The target is a radical SAM pair-associated protein from Acetomicrobium. Its binding site combines strands, a neighbouring helical surface and a loop, with lysines flanking hydrophobic side chains.

Target sequence: MSYYKSTTVTFCNDGYLVCLHRLFYSQTAIFAAAYKFTGKNIVKIFPMDERSIGVLFKPKNGRTLTEVENDAQIFVNEVLDQQIRLNLEREFGHIRDVIVEYAFSPVKKNF

Starting nanobody sequence: QVQLQESGGGLVQAGGSLRLSCAAAGRSVSDYDMGWFRQAPGKEREFVGTMDRSDGDTYYADSVKGRFIISRDNAKNTVYLQMNSLKPEDTAVYYCAAWGEDGINWLDPEYWGQGTQVTVSS

This is the structural model for those sequences.
Amino acid sequence: MSYYKSTTVTFCNDGYLVCLHRLFYSQTAIFAAAYKFTGKNIVKIFPMDERSIGVLFKPKNGRTLTEVENDAQIFVNEVLDQQIRLNLEREFGHIRDVIVEYAFSPVKKNF
Amino acid sequence: QVQLQESGGGLVQAGGSLRLSCAAAGRSVSDYDMGWFRQAPGKEREFVGTMDRSDGDTYYADSVKGRFIISRDNAKNTVYLQMNSLKPEDTAVYYCAAWGEDGINWLDPEYWGQGTQVTVSS
Repeated sequence: MSYYKSTTVTFCNDGYLVCLHRLFYSQTAIFAAAYKFTGKNIVKIFPMDERSIGVLFKPKNGRTLTEVENDAQIFVNEVLDQQIRLNLEREFGHIRDVIVEYAFSPVKKNF
Repeated sequence: QVQLQESGGGLVQAGGSLRLSCAAAGRSVSDYDMGWFRQAPGKEREFVGTMDRSDGDTYYADSVKGRFIISRDNAKNTVYLQMNSLKPEDTAVYYCAAWGEDGINWLDPEYWGQGTQVTVSS
């Protein structure tokens, strides 16, 4: 019943399924993280249900299930990192925009 | 590029069964991940299930798991949705869908059929 227990990695016959709760993880973060793993894994992103998105990891050419499991576990950390970046942008993005506007505005005198 | 045409929709009583067909043209169904979505009036389009092109593994929404079966006939270039134990809440327009070159995003299919109406009466 804990909210931060909503991420699971489950063995399926041909790989590993990562279940990510939509309350905690946006599609933007999920795709940003998942694309880092498509070189070594077959990756599929699909709706599991109204509350969850699934990310399926299957082996590519010659990779073992142990290697795929390791990548799925690294992906869980990466998706969290991507979501934290999005949350910070949402909270502090206007401050950054003000700082950028100030830094690049015409300057009447030397600073 | 693939063209998809659904058929087999209609009116059926609760508890009944119905099989939808999705005929493909232009390319072989074996070149695509194939799947089904549905949309009830006034609701968002809802995932029903998919079939992975490489191994034929199927994945279903929880609401239909155990009642619906996706199958493929490569000789007829057709994908099927066998719907069993139908309930009134299964009433919707059913869409055949396909995913081609990206392969990662089953949330947003690249190709859609026109849809076929399924109505389940109580």

All structures and binding effects here are computed predictions, not laboratory measurements. Residues are numbered sequentially along each chain, without an antibody numbering scheme. Each step modifies the best design so far and is compared with it, and only improvements are carried forward.

## Step 1: Asn105

What does leucine in place of Asn105, in the binder's CDR3 loop, do?

Prediction: Predicted affinity is much lower. Asparagine rests against target Phe31, whereas the leucine variant has no reliable binding pose. An aromatic neighbour evidently does not guarantee that a hydrophobic residue fits.

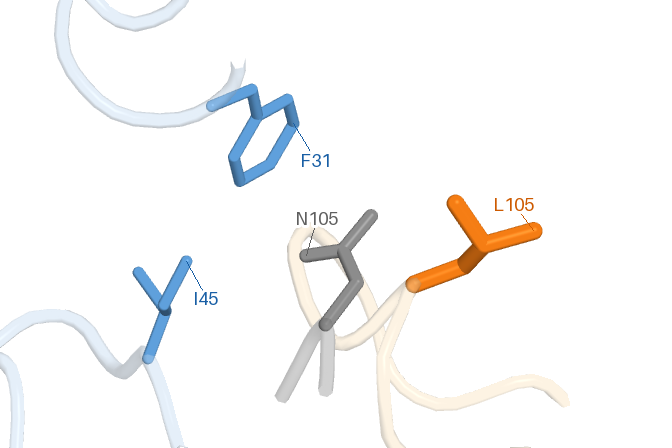
Leucine (orange) in place of Asn105 (gray), with target Phe31 and Ile45 (blue). Each close-up shows one of several predicted models, with close polar atoms joined by dashes; the discussion ignores those that don't recur across predictions.

## Step 2: Gly103 and Leu107

What about proline in place of Gly103 and lysine in place of Leu107, both in CDR3?

Prediction: The pair gives far lower predicted affinity, with no dependable pose. Originally, Gly103 makes a backbone hydrogen bond to target Lys44, and Leu107 nestles among target Gln27, Phe31, Ile45, Phe46 and Pro47. Proline may distort the backbone, while lysine would bring charge into a largely nonpolar patch.

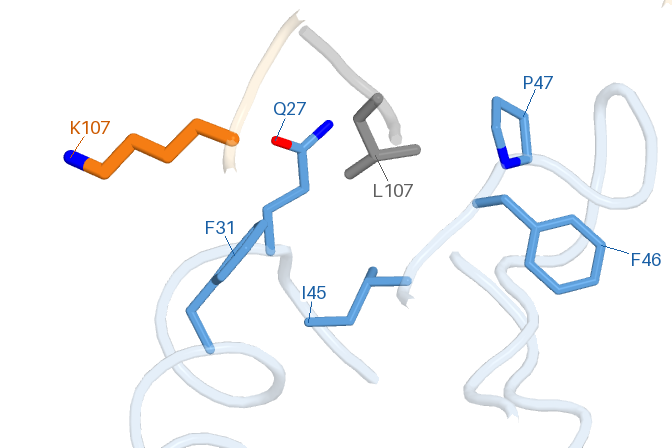
Lysine in place of Leu107, overlaid on the earlier pose, with target Phe31, Ile45 and Pro47.

## Step 3: Asp52 and Tyr59

How does CDR2 respond to leucine in place of Asp52 and phenylalanine in place of Tyr59?

Prediction: Affinity is predicted to be much lower, and the binder's placement is uncertain. Leucine cannot reproduce Asp52's salt bridge to target Lys58. Phenylalanine keeps the ring that lies against target Phe46 and Leu56 but lacks the hydroxyl. Either loss could matter.

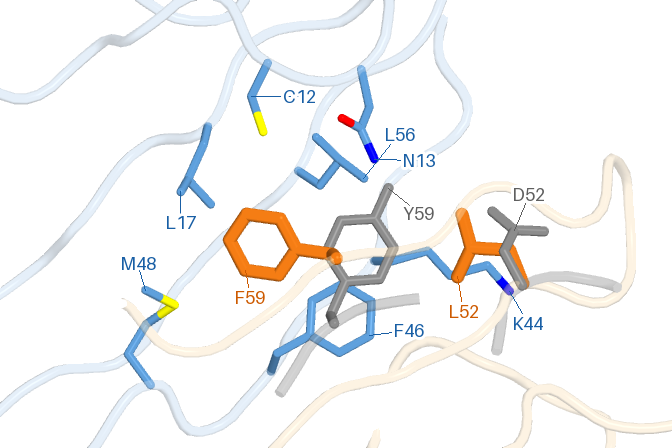
Leucine in place of Asp52 and phenylalanine in place of Tyr59, with target Lys44, Phe46 and Leu56.

## Step 4: Asn105

What happens with phenylalanine in place of Asn105?

Prediction: Predicted affinity is far lower. A ring could in principle stack on target Phe31, which asparagine touches, yet no convincing complex emerges. As with leucine, added bulk or lost polarity may be responsible.

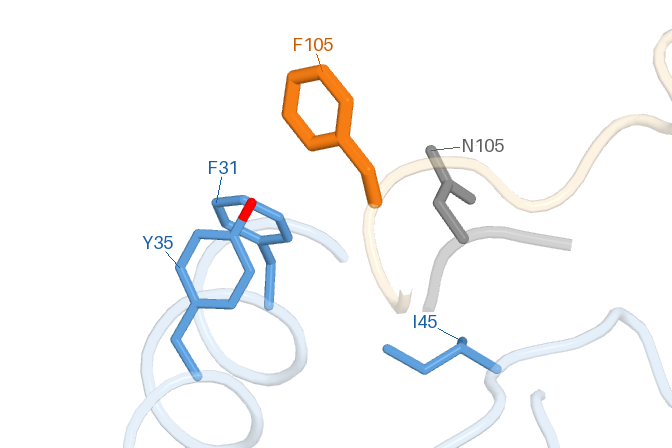
Phenylalanine in place of Asn105, with target Phe31, Tyr35 and Ile45.

## Step 5: Asp33 and Asp55

What follows from asparagine in place of Asp33 in CDR1 and alanine in place of Asp55 in CDR2?

Prediction: The result is lower predicted affinity, without a trustworthy pose. Asp33 forms a salt bridge with target Lys44, and Asp55 with target Lys58. Both replacements are neutral, so lost charge pairing is a likely cause.

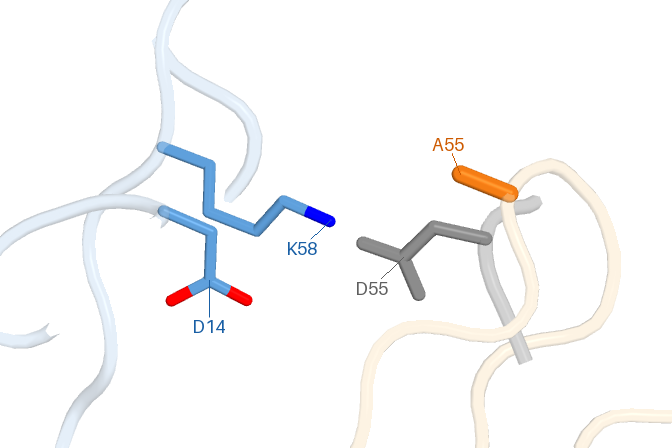
Alanine in place of Asp55, with target Asp14 and Lys58.

## Step 6: Asp33

What does glutamine in place of Asp33 do alone?

Prediction: It leaves predicted affinity much lower and the pose unresolved. Glutamine is longer and uncharged, which suggests that aspartate's salt bridge to target Lys44 matters in itself.

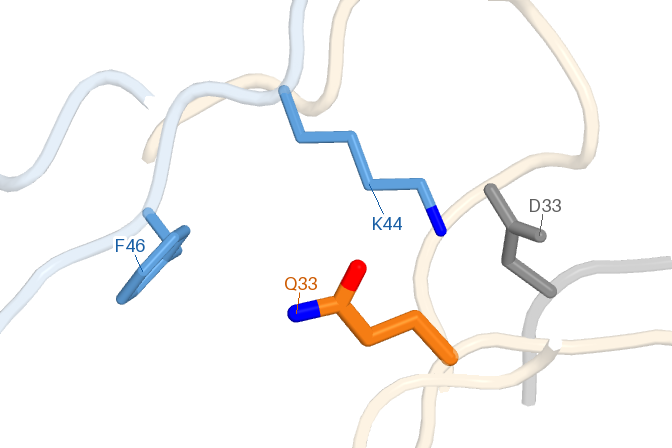
Glutamine in place of Asp33, with target Lys44 and Phe46.

## Step 7: Ile104 and Trp106

How does CDR3 fare with valine in place of Ile104 and serine in place of Trp106?

Prediction: Far lower affinity is predicted, with no settled pose. Ile104 contacts target Tyr35, Val43 and Ile45, while Trp106 lies against target Lys44 and Phe46. Both form main-chain hydrogen bonds with target Ile45. Smaller side chains probably give up packing that supports this pairing.

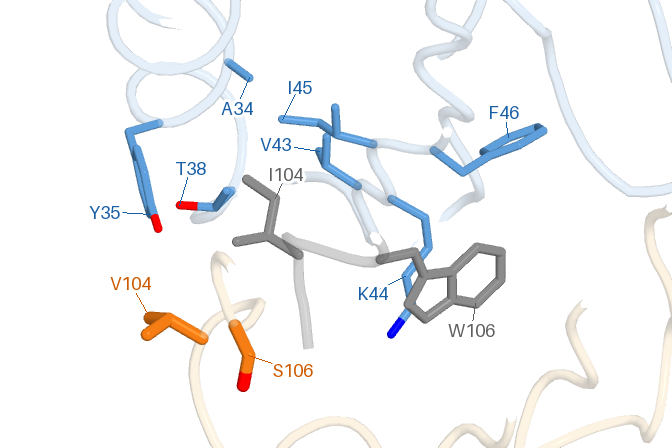
Valine in place of Ile104 and serine in place of Trp106, overlaid on the earlier pose, with target Tyr35, Ile45 and Phe46.

## Step 8: Ser28 and Ser54

What about threonine in place of Ser28 in CDR1 and arginine in place of Ser54 in CDR2?

Prediction: Predicted affinity is much higher, and both substitutions are carried forward. Neither serine touches the target consistently, nor does Thr28. Arg54 reaches target Ile42, despite approaching the like charge of target Lys44, and binder Asp102 gains a salt bridge to that lysine. Arginine's long side chain may supply useful packing, but neither substitution is tested alone.

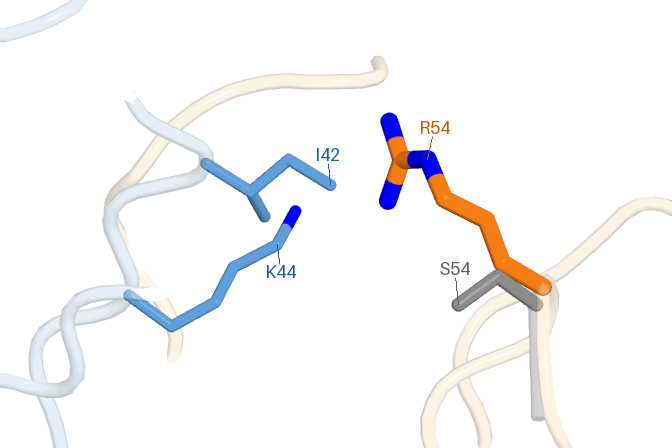
Arginine in place of Ser54, with target Ile42 and Lys44.

## Step 9: Asp52

What is the effect of asparagine in place of Asp52?

Prediction: This variant has far lower predicted affinity and cannot be placed reliably. Asparagine keeps roughly the same shape without the charge, pointing to the salt bridge with target Lys58 as the likely requirement.

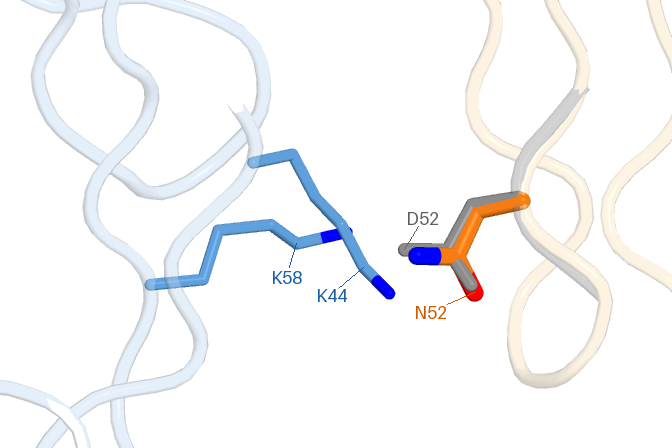
Asparagine in place of Asp52, overlaid on the earlier pose, with target Lys44 and Lys58.

## Step 10: Gly103

What happens with serine in place of Gly103?

Prediction: Predicted affinity is higher, making this the best design so far. The backbone hydrogen bond to target Lys44 persists. Binder Ile104 gains contact with target Thr38, while binder Asp102 loses its salt bridge to Lys44. Serine adds no contact itself, so it may act by adjusting the loop's shape.

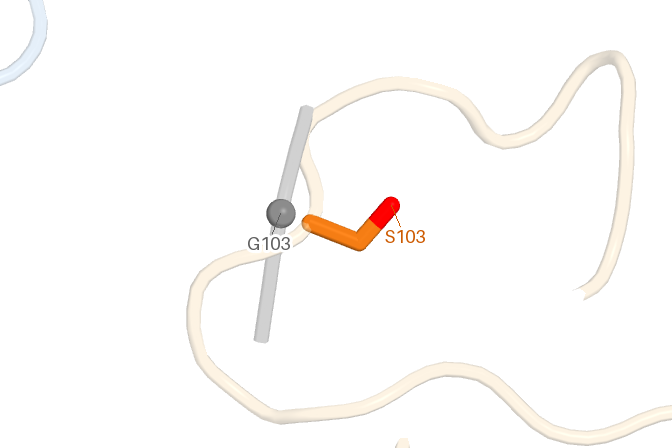
Serine in place of Gly103, with no target residue near enough to be drawn.

## Step 11: Tyr59

How does tryptophan in place of Tyr59 compare?

Prediction: Predicted affinity is lower. Tyrosine now touches target Asn13, Phe46 and Leu56 and hydrogen-bonds to Lys58. Tryptophan retains Phe46 and Leu56 but trades Asn13 for target Cys12 and loses the hydrogen bond, which the larger ring apparently cannot offset.

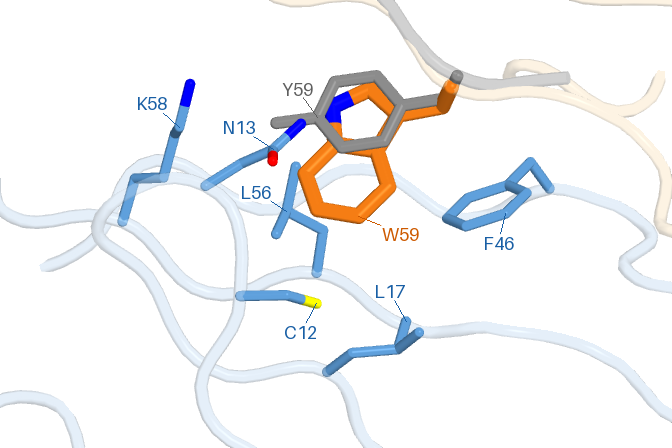
Tryptophan in place of Tyr59, with target Cys12, Asn13, Phe46, Leu56 and Lys58.

## Step 12: Asn105

And tryptophan in place of Asn105?

Prediction: Much lower predicted affinity results, with no credible pose. The space that asparagine occupies beside target Phe31 may not accommodate so large a ring.

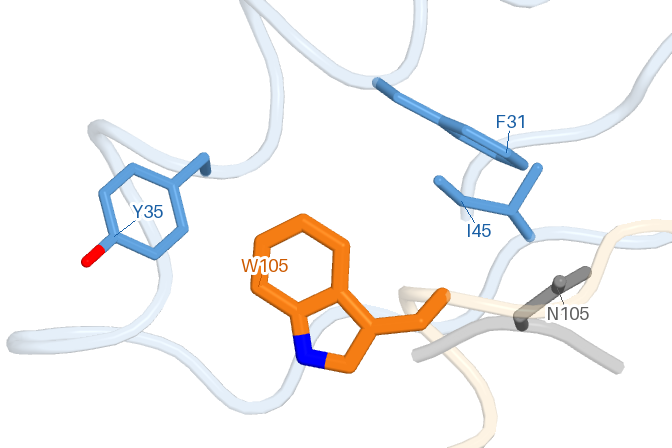
Tryptophan in place of Asn105, with target Phe31, Tyr35 and Ile45.

## Step 13: Asn105 and Trp106

What comes of serine in place of Asn105 with threonine in place of Trp106?

Prediction: Together they make predicted affinity far lower and the pose uncertain. Serine offers target Phe31 less surface than asparagine, and threonine probably cannot cover target Lys44 and Phe46 as tryptophan does.

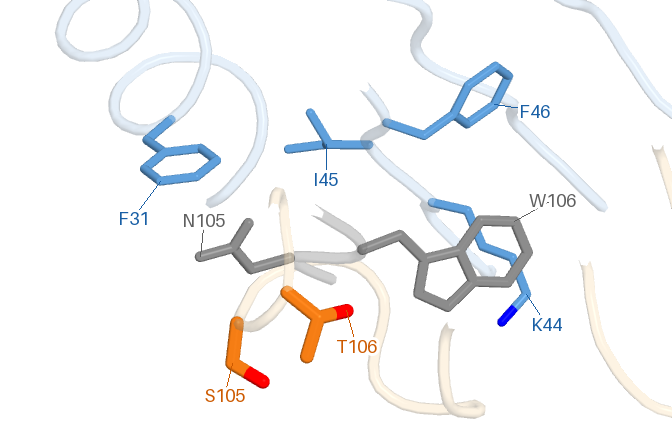
Serine in place of Asn105 and threonine in place of Trp106, with target Phe31, Lys44 and Phe46.

## Step 14: Asn105

What does serine in place of Asn105 do by itself?

Prediction: Affinity is predicted to be lower. Serine still touches target Phe31, but binder Ile104 loses target Val43, and binder Leu107 loses its main-chain hydrogen bond with target Ile45. Asparagine may therefore help organize the loop. The milder decline suggests that replacing Trp106 adds to the loss in step 13.

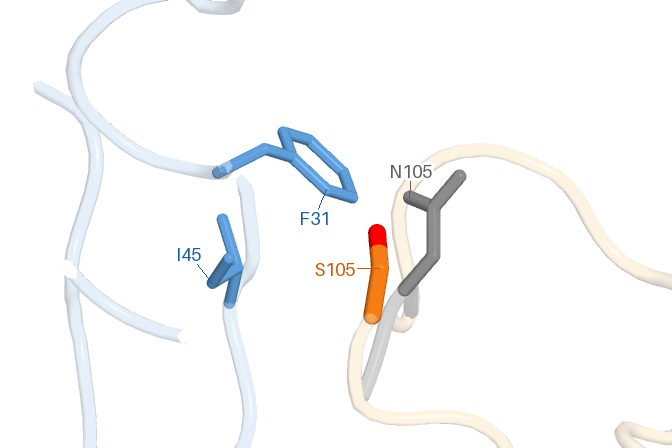
Serine in place of Asn105, with target Phe31 and Ile45.

## Step 15: Tyr59

How does glycine in place of Tyr59 fare?

Prediction: Predicted affinity is much lower, and no clear binding arrangement emerges. Glycine has nothing to replace the ring against target Asn13, Phe46 and Leu56 or the hydroxyl near Lys58, and it may also loosen the backbone.

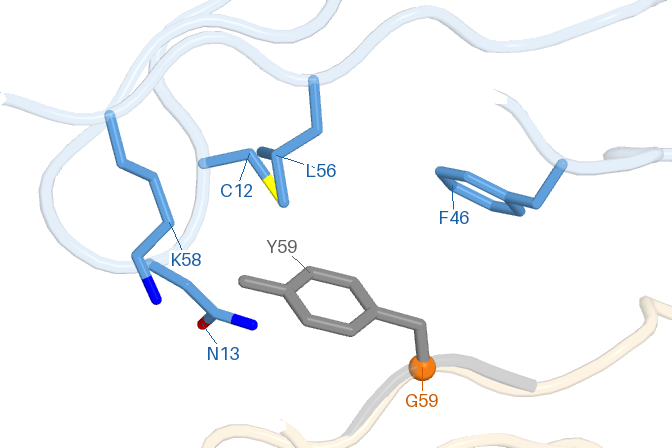
Glycine in place of Tyr59, overlaid on the earlier pose, with target Asn13, Phe46, Leu56 and Lys58.

## Step 16: Glu101 and Leu107

What happens in CDR3 with proline in place of Glu101 and glycine in place of Leu107?

Prediction: The combination has far lower predicted affinity. Glu101 only grazes target Lys44, and proline makes no lasting contact. Gly107 keeps the main-chain bond to target Ile45 but loses all of leucine's packing. The binder shifts, separating its Phe47 from target Pro47 and its Arg54 from target Ile42, and bringing its Glu44 near the like-charged target Glu50. Lost leucine packing is a plausible cause, though proline may contribute.

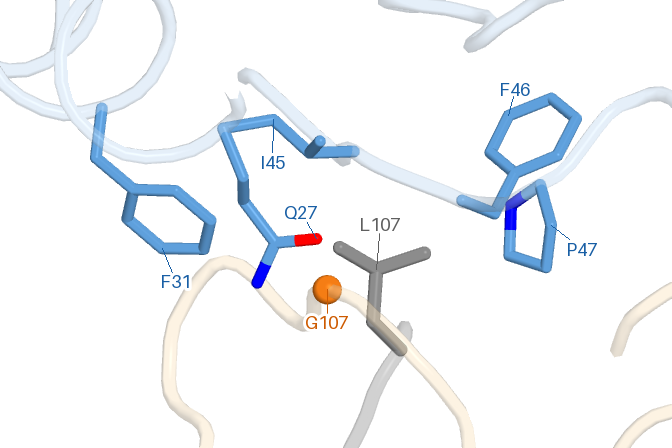
Glycine in place of Leu107, with target Gln27, Phe31, Ile45, Phe46 and Pro47.

## The resulting design

The best design overall comes from step 10, with threonine in place of Ser28, arginine in place of Ser54 and serine in place of Gly103. Its predicted affinity is much higher than the starting design's, and its interface is modelled with confidence.

Final sequence: QVQLQESGGGLVQAGGSLRLSCAAAGRTVSDYDMGWFRQAPGKEREFVGTMDRRDGDTYYADSVKGRFIISRDNAKNTVYLQMNSLKPEDTAVYYCAAWGEDSINWLDPEYWGQGTQVTVSS

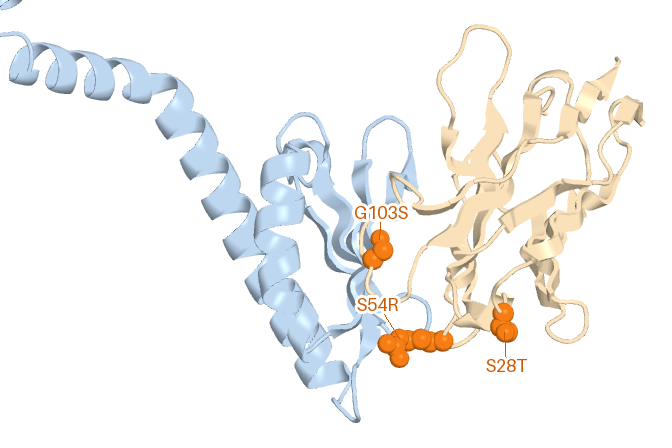
The final complex, with the target pale blue, the binder pale orange and the substituted side chains as orange spheres.

The predictions favor a CDR3 that pairs its backbone with target Ile45 and covers the surrounding surface with large hydrophobic side chains at Ile104, Trp106 and Leu107. They prefer compact, polar asparagine at binder position 105 and serine at 103. Elsewhere on the binder, they favor aspartates at 33 and 52, and possibly 55, facing target Lys44 and Lys58, and tyrosine at 59 for both packing and hydrogen bonding. Arg54, reaching target Ile42, is favored in company with Thr28. They argue against neutralizing those aspartates, shrinking or charging the hydrophobic anchors, and putting bulky nonpolar residues at 105.